The target is an AbrB/MazE/SpoVT family DNA-binding domain-containing protein from Metabacillus idriensis.

Target sequence: MQVNHDAAAVRIVELRTGGKITVPKPFRDMFLKDDRLVEISIKEGKYIVLHEFDYVKRTSNNLKLIGSRKIDLKGCLVIPNKARLALGIHEKDYLELHQEGEQIIKKYITNK

Starting nanobody, numbered sequentially along the chain: EVQLVESGGGLVQAGGSLRLSCVASGITSISDFMAWYRQPPGNERDWVATIIDGFTNYADSVKGRFTVSRDNAKNTLYLQMNSLEPEDTATYYCWDFDKDIWGQGTLVTVSS

The predicted pose of the binder on its target:
Amino acid sequence: MQVNHDAAAVRIVELRTGGKITVPKPFRDMFLKDDRLVEISIKEGKYIVLHEFDYVKRTSNNLKLIGSRKIDLKGCLVIPNKARLALGIHEKDYLELHQEGEQIIKKYITNK
Amino acid sequence: EVQLVESGGGLVQAGGSLRLSCVASGITSISDFMAWYRQPPGNERDWVATIIDGFTNYADSVKGRFTVSRDNAKNTLYLQMNSLEPEDTATYYCWDFDKDIWGQGTLVTVSS
Repeated sequence: MQVNHDAAAVRIVELRTGGKITVPKPFRDMFLKDDRLVEISIKEGKYIVLHEFDYVKRTSNNLKLIGSRKIDLKGCLVIPNKARLALGIHEKDYLELHQEGEQIIKKYITNK
Repeated sequence: EVQLVESGGGLVQAGGSLRLSCVASGITSISDFMAWYRQPPGNERDWVATIIDGFTNYADSVKGRFTVSRDNAKNTLYLQMNSLEPEDTATYYCWDFDKDIWGQGTLVTVSS
């Protein structure tokens, strides 16, 4: 089976009502071993980072831990209101999801 | 209890500049994670800028015109606003992420 190498690098998701995003299967599969629990941090005042537990302790760097959330069975994840406020992200905005090592980094996509 | 106090607002002509300040009351320092928001008359609060440990991030509408900074010696957060436009008219608020508190706001009116 041929893997789509470009698609594995980036996905675009909408921030829906209630701060919800749908995490694509390739990305959410990283968290299956933790019962779909995800820690959420902010990196450099710009990026939301979804990561495994203890990742922040291991890296000891530019991450501000927000908390943990569970990806539901439909792949939905709630982005905490506090993280949304910190980055100026609103419902109906689009976010780029990037996979980098053991973490997913989201970027806010400004219109245009 | 800790309060944030904004100051430096006022009436300015288009093309002018203002510098806003935000300080915490009492003996508590402002956190290393701060943001500026603004609320135009009759509208919702909009994100302006965020600063975390010296890393900065700006809304597209203010990039290149506004600069957020911190003076640790004075325990003060600043927002330098240059090339002001009537659309910048709003009440400006600072937000301390760790304490999850907002200031009372300072009004900026930009006249044509």

The structures and binding effects that follow are all computed, and it would take experiments to confirm them.

We begin in the nanobody's CDR2 loop, changing Ile52 to Phe. This variant is expected to be a much stronger binder. Isoleucine rests against the target's Gly45, whereas phenylalanine lies against Glu44, Asn62, Leu63 and Lys64, and the binder's Phe33 picks up the Gly45 contact. The broad ring probably covers surface that the shorter, branched side chain cannot reach. We keep this edit, and the variant becomes our template, the best design so far, on which further edits are made.

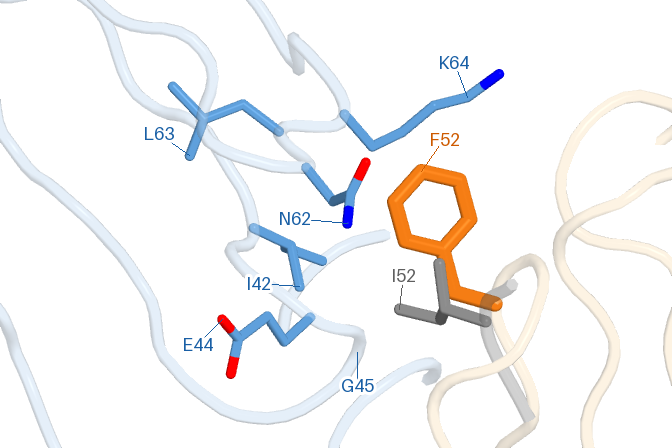
Ile52 to Phe near the target's Glu44, Gly45, Asn62, Leu63 and Lys64, with the old side chain in gray, the new one in orange and target residues in blue. Dashes in these pictures mark polar contacts in a single prediction; the text goes by what most predictions agree on, which may be fewer bonds.

Moving to CDR3, we change Phe97 to Lys, which is predicted to be severely damaging. In the template, Phe97 nestles against the target's Lys64, Ile66, Lys82 and Ala86, and its backbone forms a hydrogen bond with Lys82. With lysine here, the binder cannot be placed reliably on the target. A likely reason is that we have removed a hydrophobic ring and put a positive charge beside the target's own lysines.

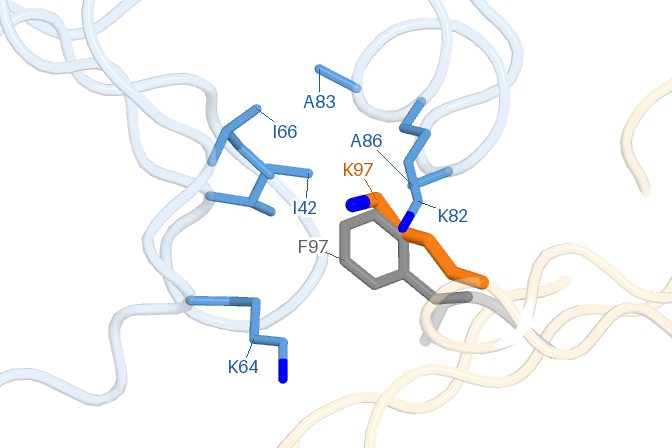
Phe97 to Lys, overlaid on the template's pose, with the target's Lys64, Ile66, Lys82 and Ala86.

Back in CDR2, the edit Asn57 to Trp gives what is expected to be a far weaker binder. Asparagine makes a hydrogen bond to the backbone of the target's Gly45. Tryptophan gives that up and leans on Lys46, while the binder's Phe33 loses Gly45 and its Phe52 loses Glu44. The bulky ring seems to unsettle its neighbors, so we stay with asparagine.

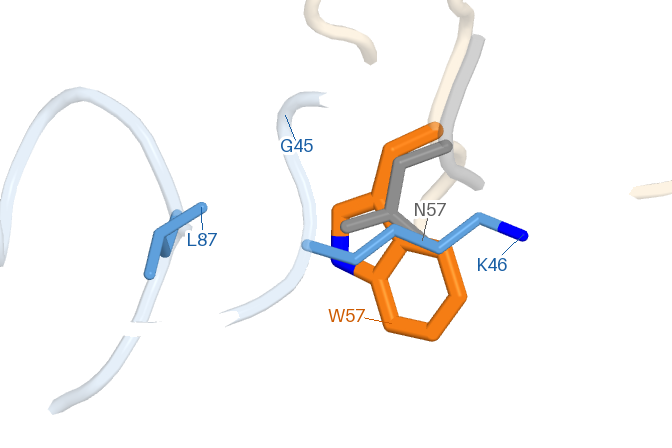
Asn57 to Trp beside the target's Gly45, Lys46 and Leu87.

What about Asp98 to His, in CDR3? This edit is predicted to be damaging. Aspartate forms a salt bridge with the target's Lys64, a pairing of opposite charges. Histidine still touches that lysine but has no negative charge to offer, and the binder's Phe33 also slips off the target's Gly45. Simple contact appears to be a poor substitute for the charge pair.

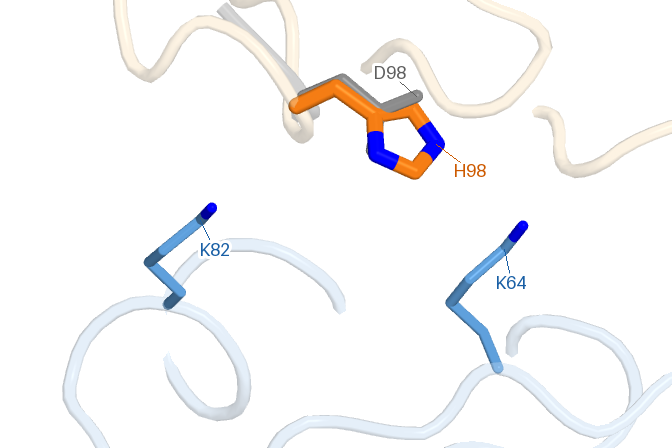
Asp98 to His, shown with the target's Lys64 and Lys82.

Next we take Phe55 to Gly in CDR2, and we expect a much weaker binder. The phenylalanine ring lies against Glu44 and Asn62, both in loops of the target. Glycine has no side chain and makes no lasting contact. It also allows the backbone more freedom, which may add to the cost of losing the ring.

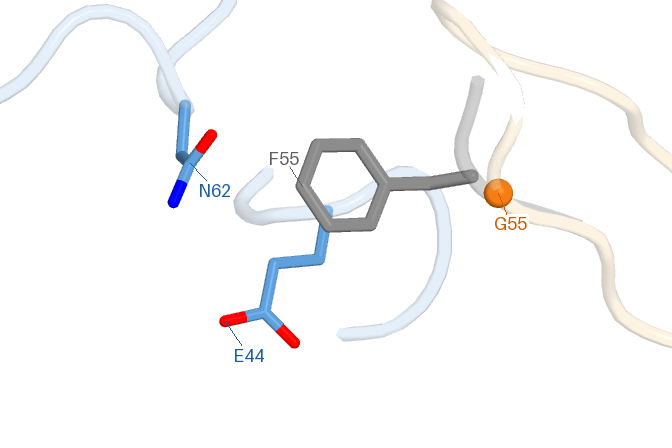
Phe55 to Gly near the target's Glu44 and Asn62.

Changing Asp98 to Phe is predicted to be highly damaging. The salt bridge to the target's Lys64 is no longer possible, and no dependable binding arrangement emerges for this variant. We therefore cannot say what the ring touches. Presumably a large hydrophobic group is a poor match for a spot that suits a small, charged one.

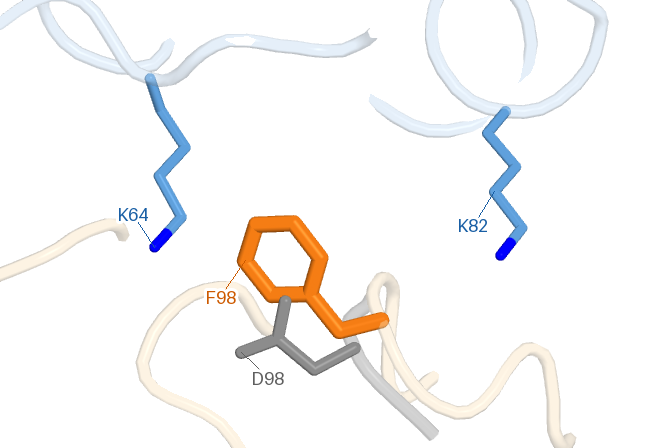
Asp98 to Phe alongside the target's Lys64 and Lys82.

With Phe97 to Asp, the nanobody is expected to be a far weaker binder. The ring that sat among the target's Lys64, Ile66, Lys82 and Ala86 is gone, and the position of the binder becomes uncertain. You might think the nearby lysines would welcome a negative charge, but both charges fare badly here. This suggests that the site mainly offers nonpolar surface, including the hydrocarbon stems of those lysines.

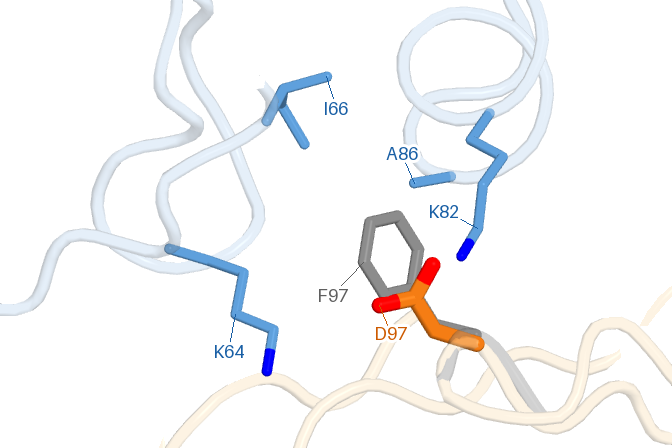
Phe97 to Asp, superimposed on the template's pose, with the target's Lys64, Ile66, Lys82 and Ala86.

Now consider Phe55 to His, an edit predicted to be damaging. Histidine keeps the contact with the target's Glu44 but loses Asn62. It is aromatic too, yet smaller and more polar than phenylalanine, and apparently it cannot span the same surface. The template keeps Phe55.

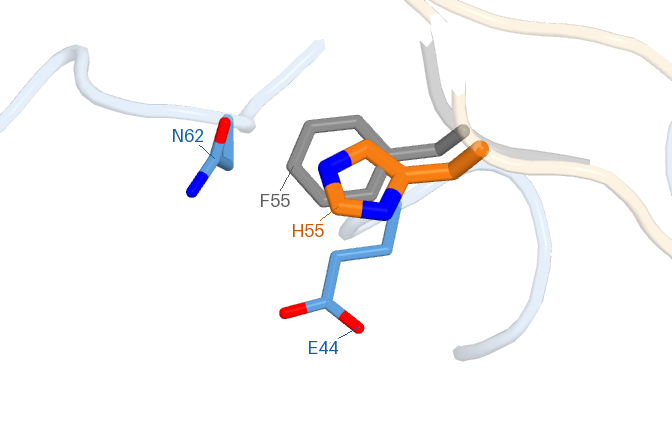
Phe55 to His with the target's Glu44 and Asn62.

The variant carrying Phe97 to Leu is expected to be a weaker binder. Leucine preserves the backbone hydrogen bond to the target's Lys82 and still touches Ala86, but the packing against Lys64, Ile66 and Lys82 disappears. The binder's framework residue Trp102 also loses the target's Leu85. The setback is milder than with either charged residue, so hydrophobic character seems to help, with the ring's size and shape supplying the rest.

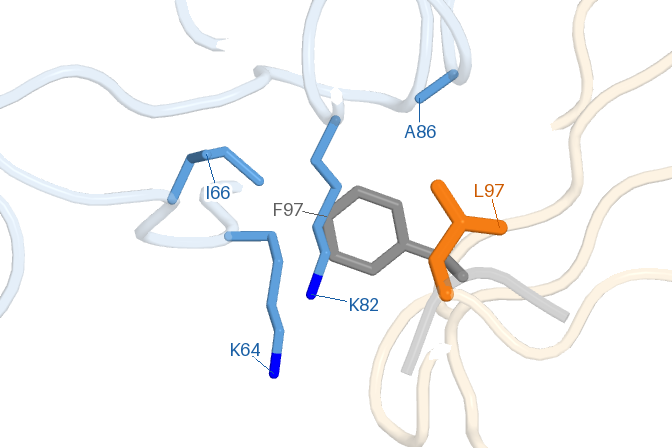
Phe97 to Leu among the target's Lys64, Ile66, Lys82 and Ala86.

Elsewhere in CDR3, we change Trp95 to Tyr, and this is predicted to be severely damaging. Tryptophan lies along a target helix, touching Lys82, Leu85 and Ala86. With tyrosine, we get no trustworthy picture of the complex. Swapping one aromatic residue for another can look conservative, but this helix face may need the full breadth of tryptophan's fused rings.

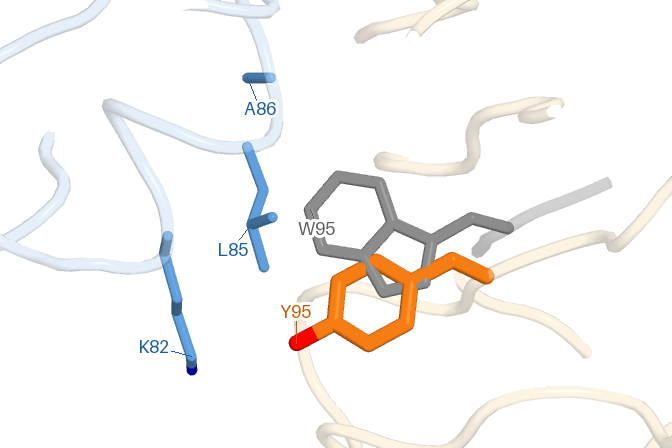
Trp95 to Tyr against the target's Lys82, Leu85 and Ala86.

If we change Phe55 to Ser, the result is expected to be a weaker binder. Serine remains in touch with the target's Glu44 but not with Asn62, just as histidine does. Its small side chain presumably leaves much of the surface under the old ring uncovered, although it costs less than glycine.

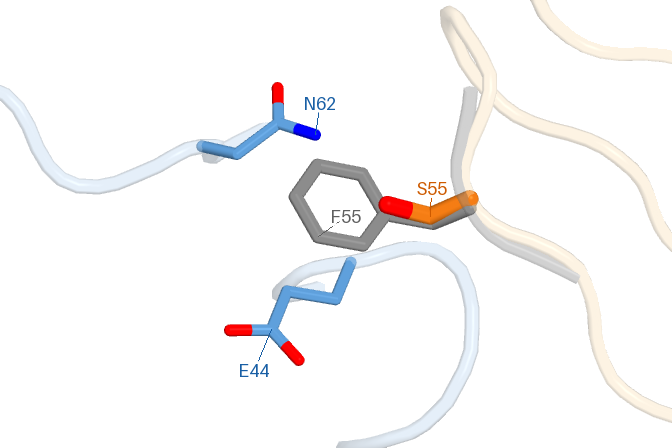
Phe55 to Ser beside the target's Glu44 and Asn62.

Our next edit, Asp98 to Thr, is predicted to be damaging. In place of the salt bridge, threonine only grazes the target's Lys64 and Lys82, and the binder's Trp102 comes away from the target's Leu85. Threonine is polar and close to aspartate in size, so the missing charge is the likeliest explanation.

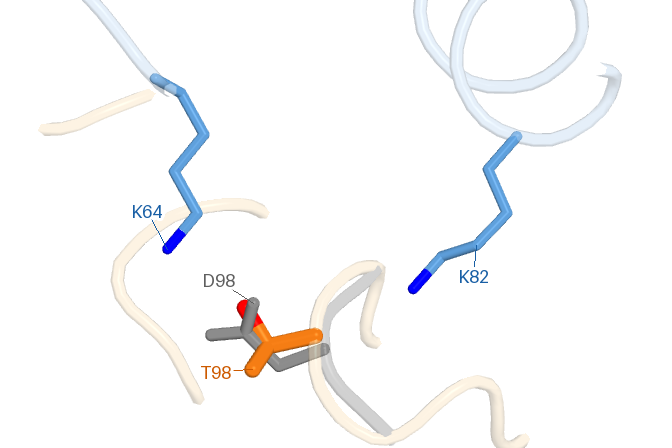
Asp98 to Thr near the target's Lys64 and Lys82.

For Phe55 to Lys, we expect a much weaker binder. Lysine lies against the target's Glu44 without forming a salt bridge, the Asn62 contact is lost, and the binder's Phe33 no longer meets the target's Gly45. Placing opposite charges near each other does not guarantee that they pair, and this flexible side chain seems a poor replacement for a flat ring.

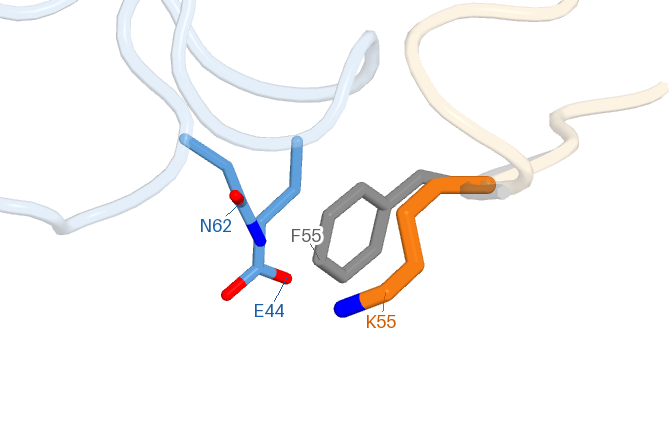
Phe55 to Lys, drawn with the target's Glu44 and Asn62.

Trimming Asp98 to Ala also gives what is expected to be a weaker binder. The salt bridge with the target's Lys64 vanishes, leaving just a faint touch on Lys82, and the binder's Trp102 again parts from the target's Leu85. Alanine is unlikely to crowd anything, which points to aspartate's acidic group making a contribution of its own.

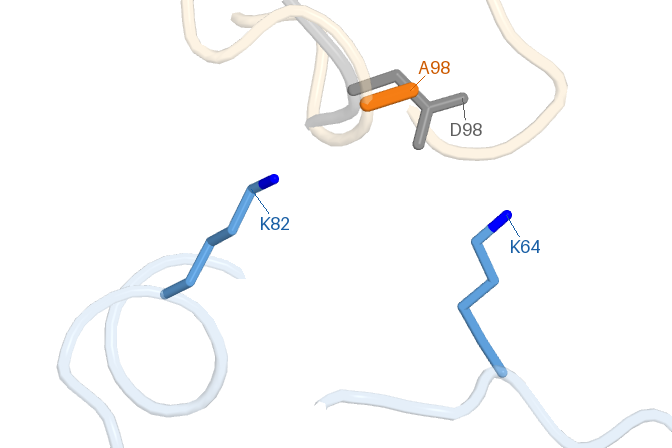
Asp98 to Ala with the target's Lys64 and Lys82.

Then comes Phe55 to Leu, which is predicted to be damaging. Leucine holds on to the target's Glu44 but misses Asn62, so being hydrophobic is apparently not enough. Every replacement we have seen here loses Asn62, which suggests that phenylalanine's value lies in reaching both target residues at once.

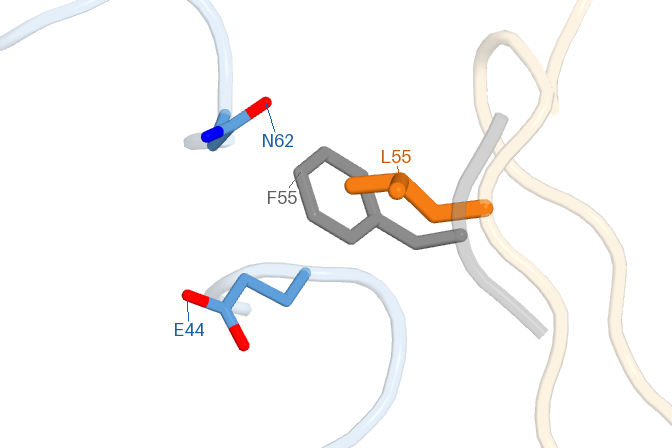
Phe55 to Leu next to the target's Glu44 and Asn62.

In CDR1, the edit Phe33 to Tyr is predicted to be tolerated, leaving binding about the same. Tyrosine retains the ring's contacts with the target's Ile42, Gly45, Lys64 and Ala86, and adds a hydrogen bond to the backbone of Ala86. Why no gain? Perhaps the bond only repays the cost of taking the hydroxyl group out of water. With nothing to choose between them, the template keeps phenylalanine.

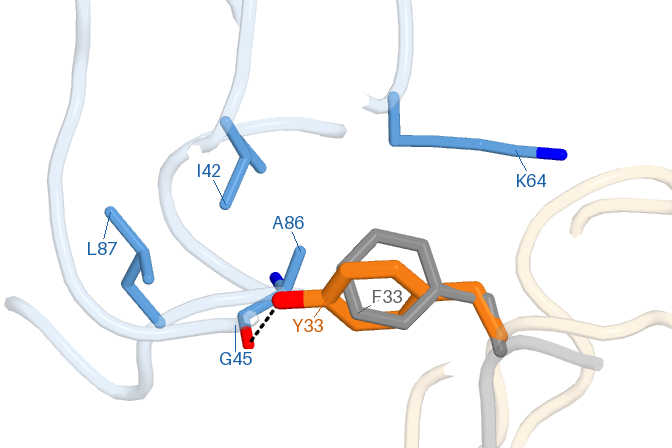
Phe33 to Tyr among the target's Ile42, Gly45, Lys64 and Ala86.

Changing Asp98 to Gly is expected to make a far weaker binder. Like alanine, glycine loses the salt bridge to the target's Lys64 and merely brushes Lys82. The contacts do not explain why the penalty is larger. One possibility is that glycine also loosens CDR3, right beside the binder's Phe97.

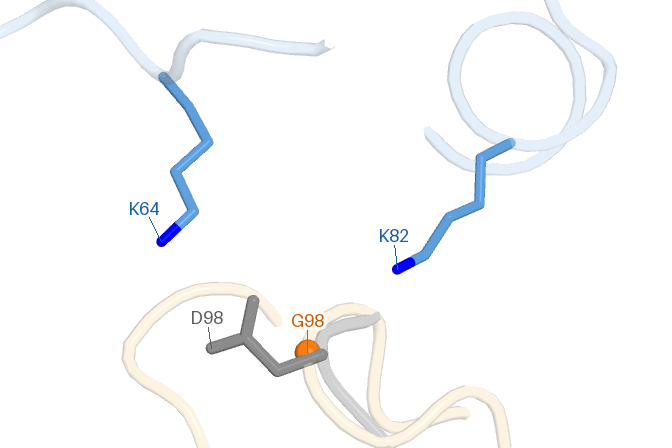
Asp98 to Gly near the target's Lys64 and Lys82.

We turn to Asn57 to Arg, an edit predicted to be strongly damaging. Arginine keeps the hydrogen bond to the backbone of the target's Gly45, adds one to the backbone of Leu87, and rests against Lys46 and Leu87. On contacts alone, you would guess the opposite outcome. Positive charge near Lys46 may be unfavorable, but since tryptophan also fares badly, excess bulk is a plausible common cause.

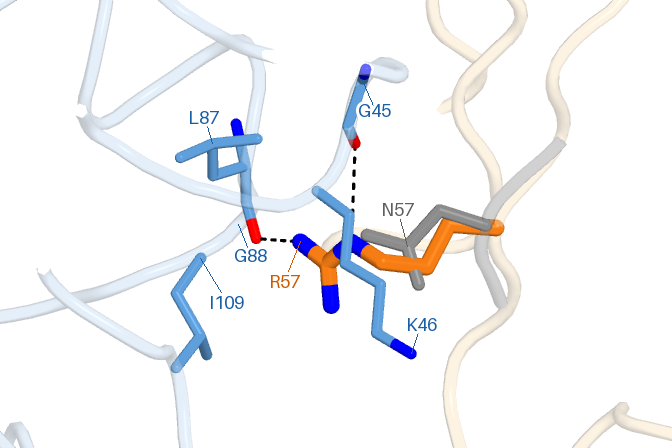
Asn57 to Arg with the target's Gly45, Lys46, Leu87 and Gly88.

Staying in CDR2, we change Asp53 to Asn, and this variant is expected to be a stronger binder. Aspartate has no persistent contact with the target, whereas asparagine forms a hydrogen bond to the backbone of the target's Asn61. The two are nearly the same shape, but the neutral amide can donate a hydrogen bond, which a charged carboxylate cannot. That probably accounts for the gain, and this variant becomes the template.

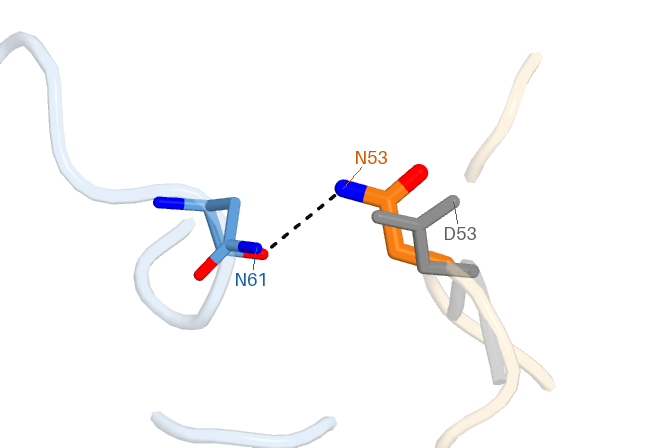
Asp53 to Asn beside the target's Asn61.

The best design overall thus carries Ile52 to Phe and Asp53 to Asn. It is expected to be a much stronger binder than the starting nanobody, and its interface is modelled with confidence. In that model, the binder's Asp32 joins Asp98 in forming a salt bridge with the target's Lys64.

Here is its sequence: EVQLVESGGGLVQAGGSLRLSCVASGITSISDFMAWYRQPPGNERDWVATIFNGFTNYADSVKGRFTVSRDNAKNTLYLQMNSLEPEDTATYYCWDFDKDIWGQGTLVTVSS

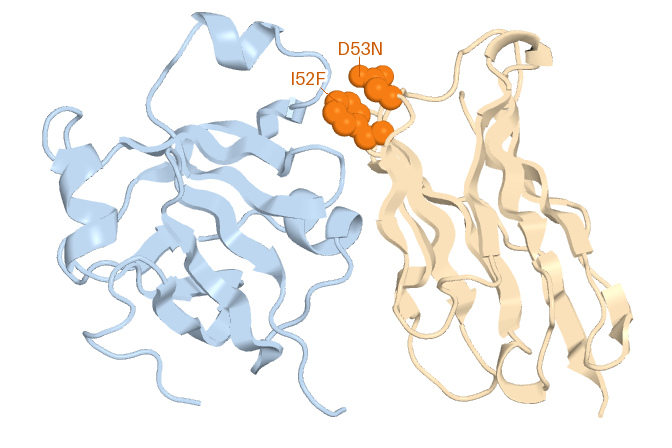
The whole final complex, with the target in pale blue, the binder in pale orange and the side chains that differ from the start as orange spheres.

So what does this target want from a binder? The predictions favor broad aromatic side chains. In CDR3, that means Trp95 on the target helix at Lys82, Leu85 and Ala86, and Phe97 reaching from that helix to Lys64 and Ile66. In CDR2, it means Phe52 against the target's Asn62 to Lys64, and Phe55 spanning Glu44 and Asn62. At binder position 33, phenylalanine and tyrosine serve about equally. The binder's Tyr37, Trp47, Thr50 and Trp102 also meet the target from Leu85 to Gly88, though no variant tests their importance.

Around these rings, the predictions favor compact polar residues with definite partners: a negative charge at binder position 98 for the target's Lys64, and asparagines at 53 and 57 for the target backbone at Asn61 and Gly45. They argue against shrinking the rings at 55, 95 or 97, putting either charge at 97 or lysine at 55, removing the charge at 98, and placing a bulky side chain at 57, even one that makes more contacts.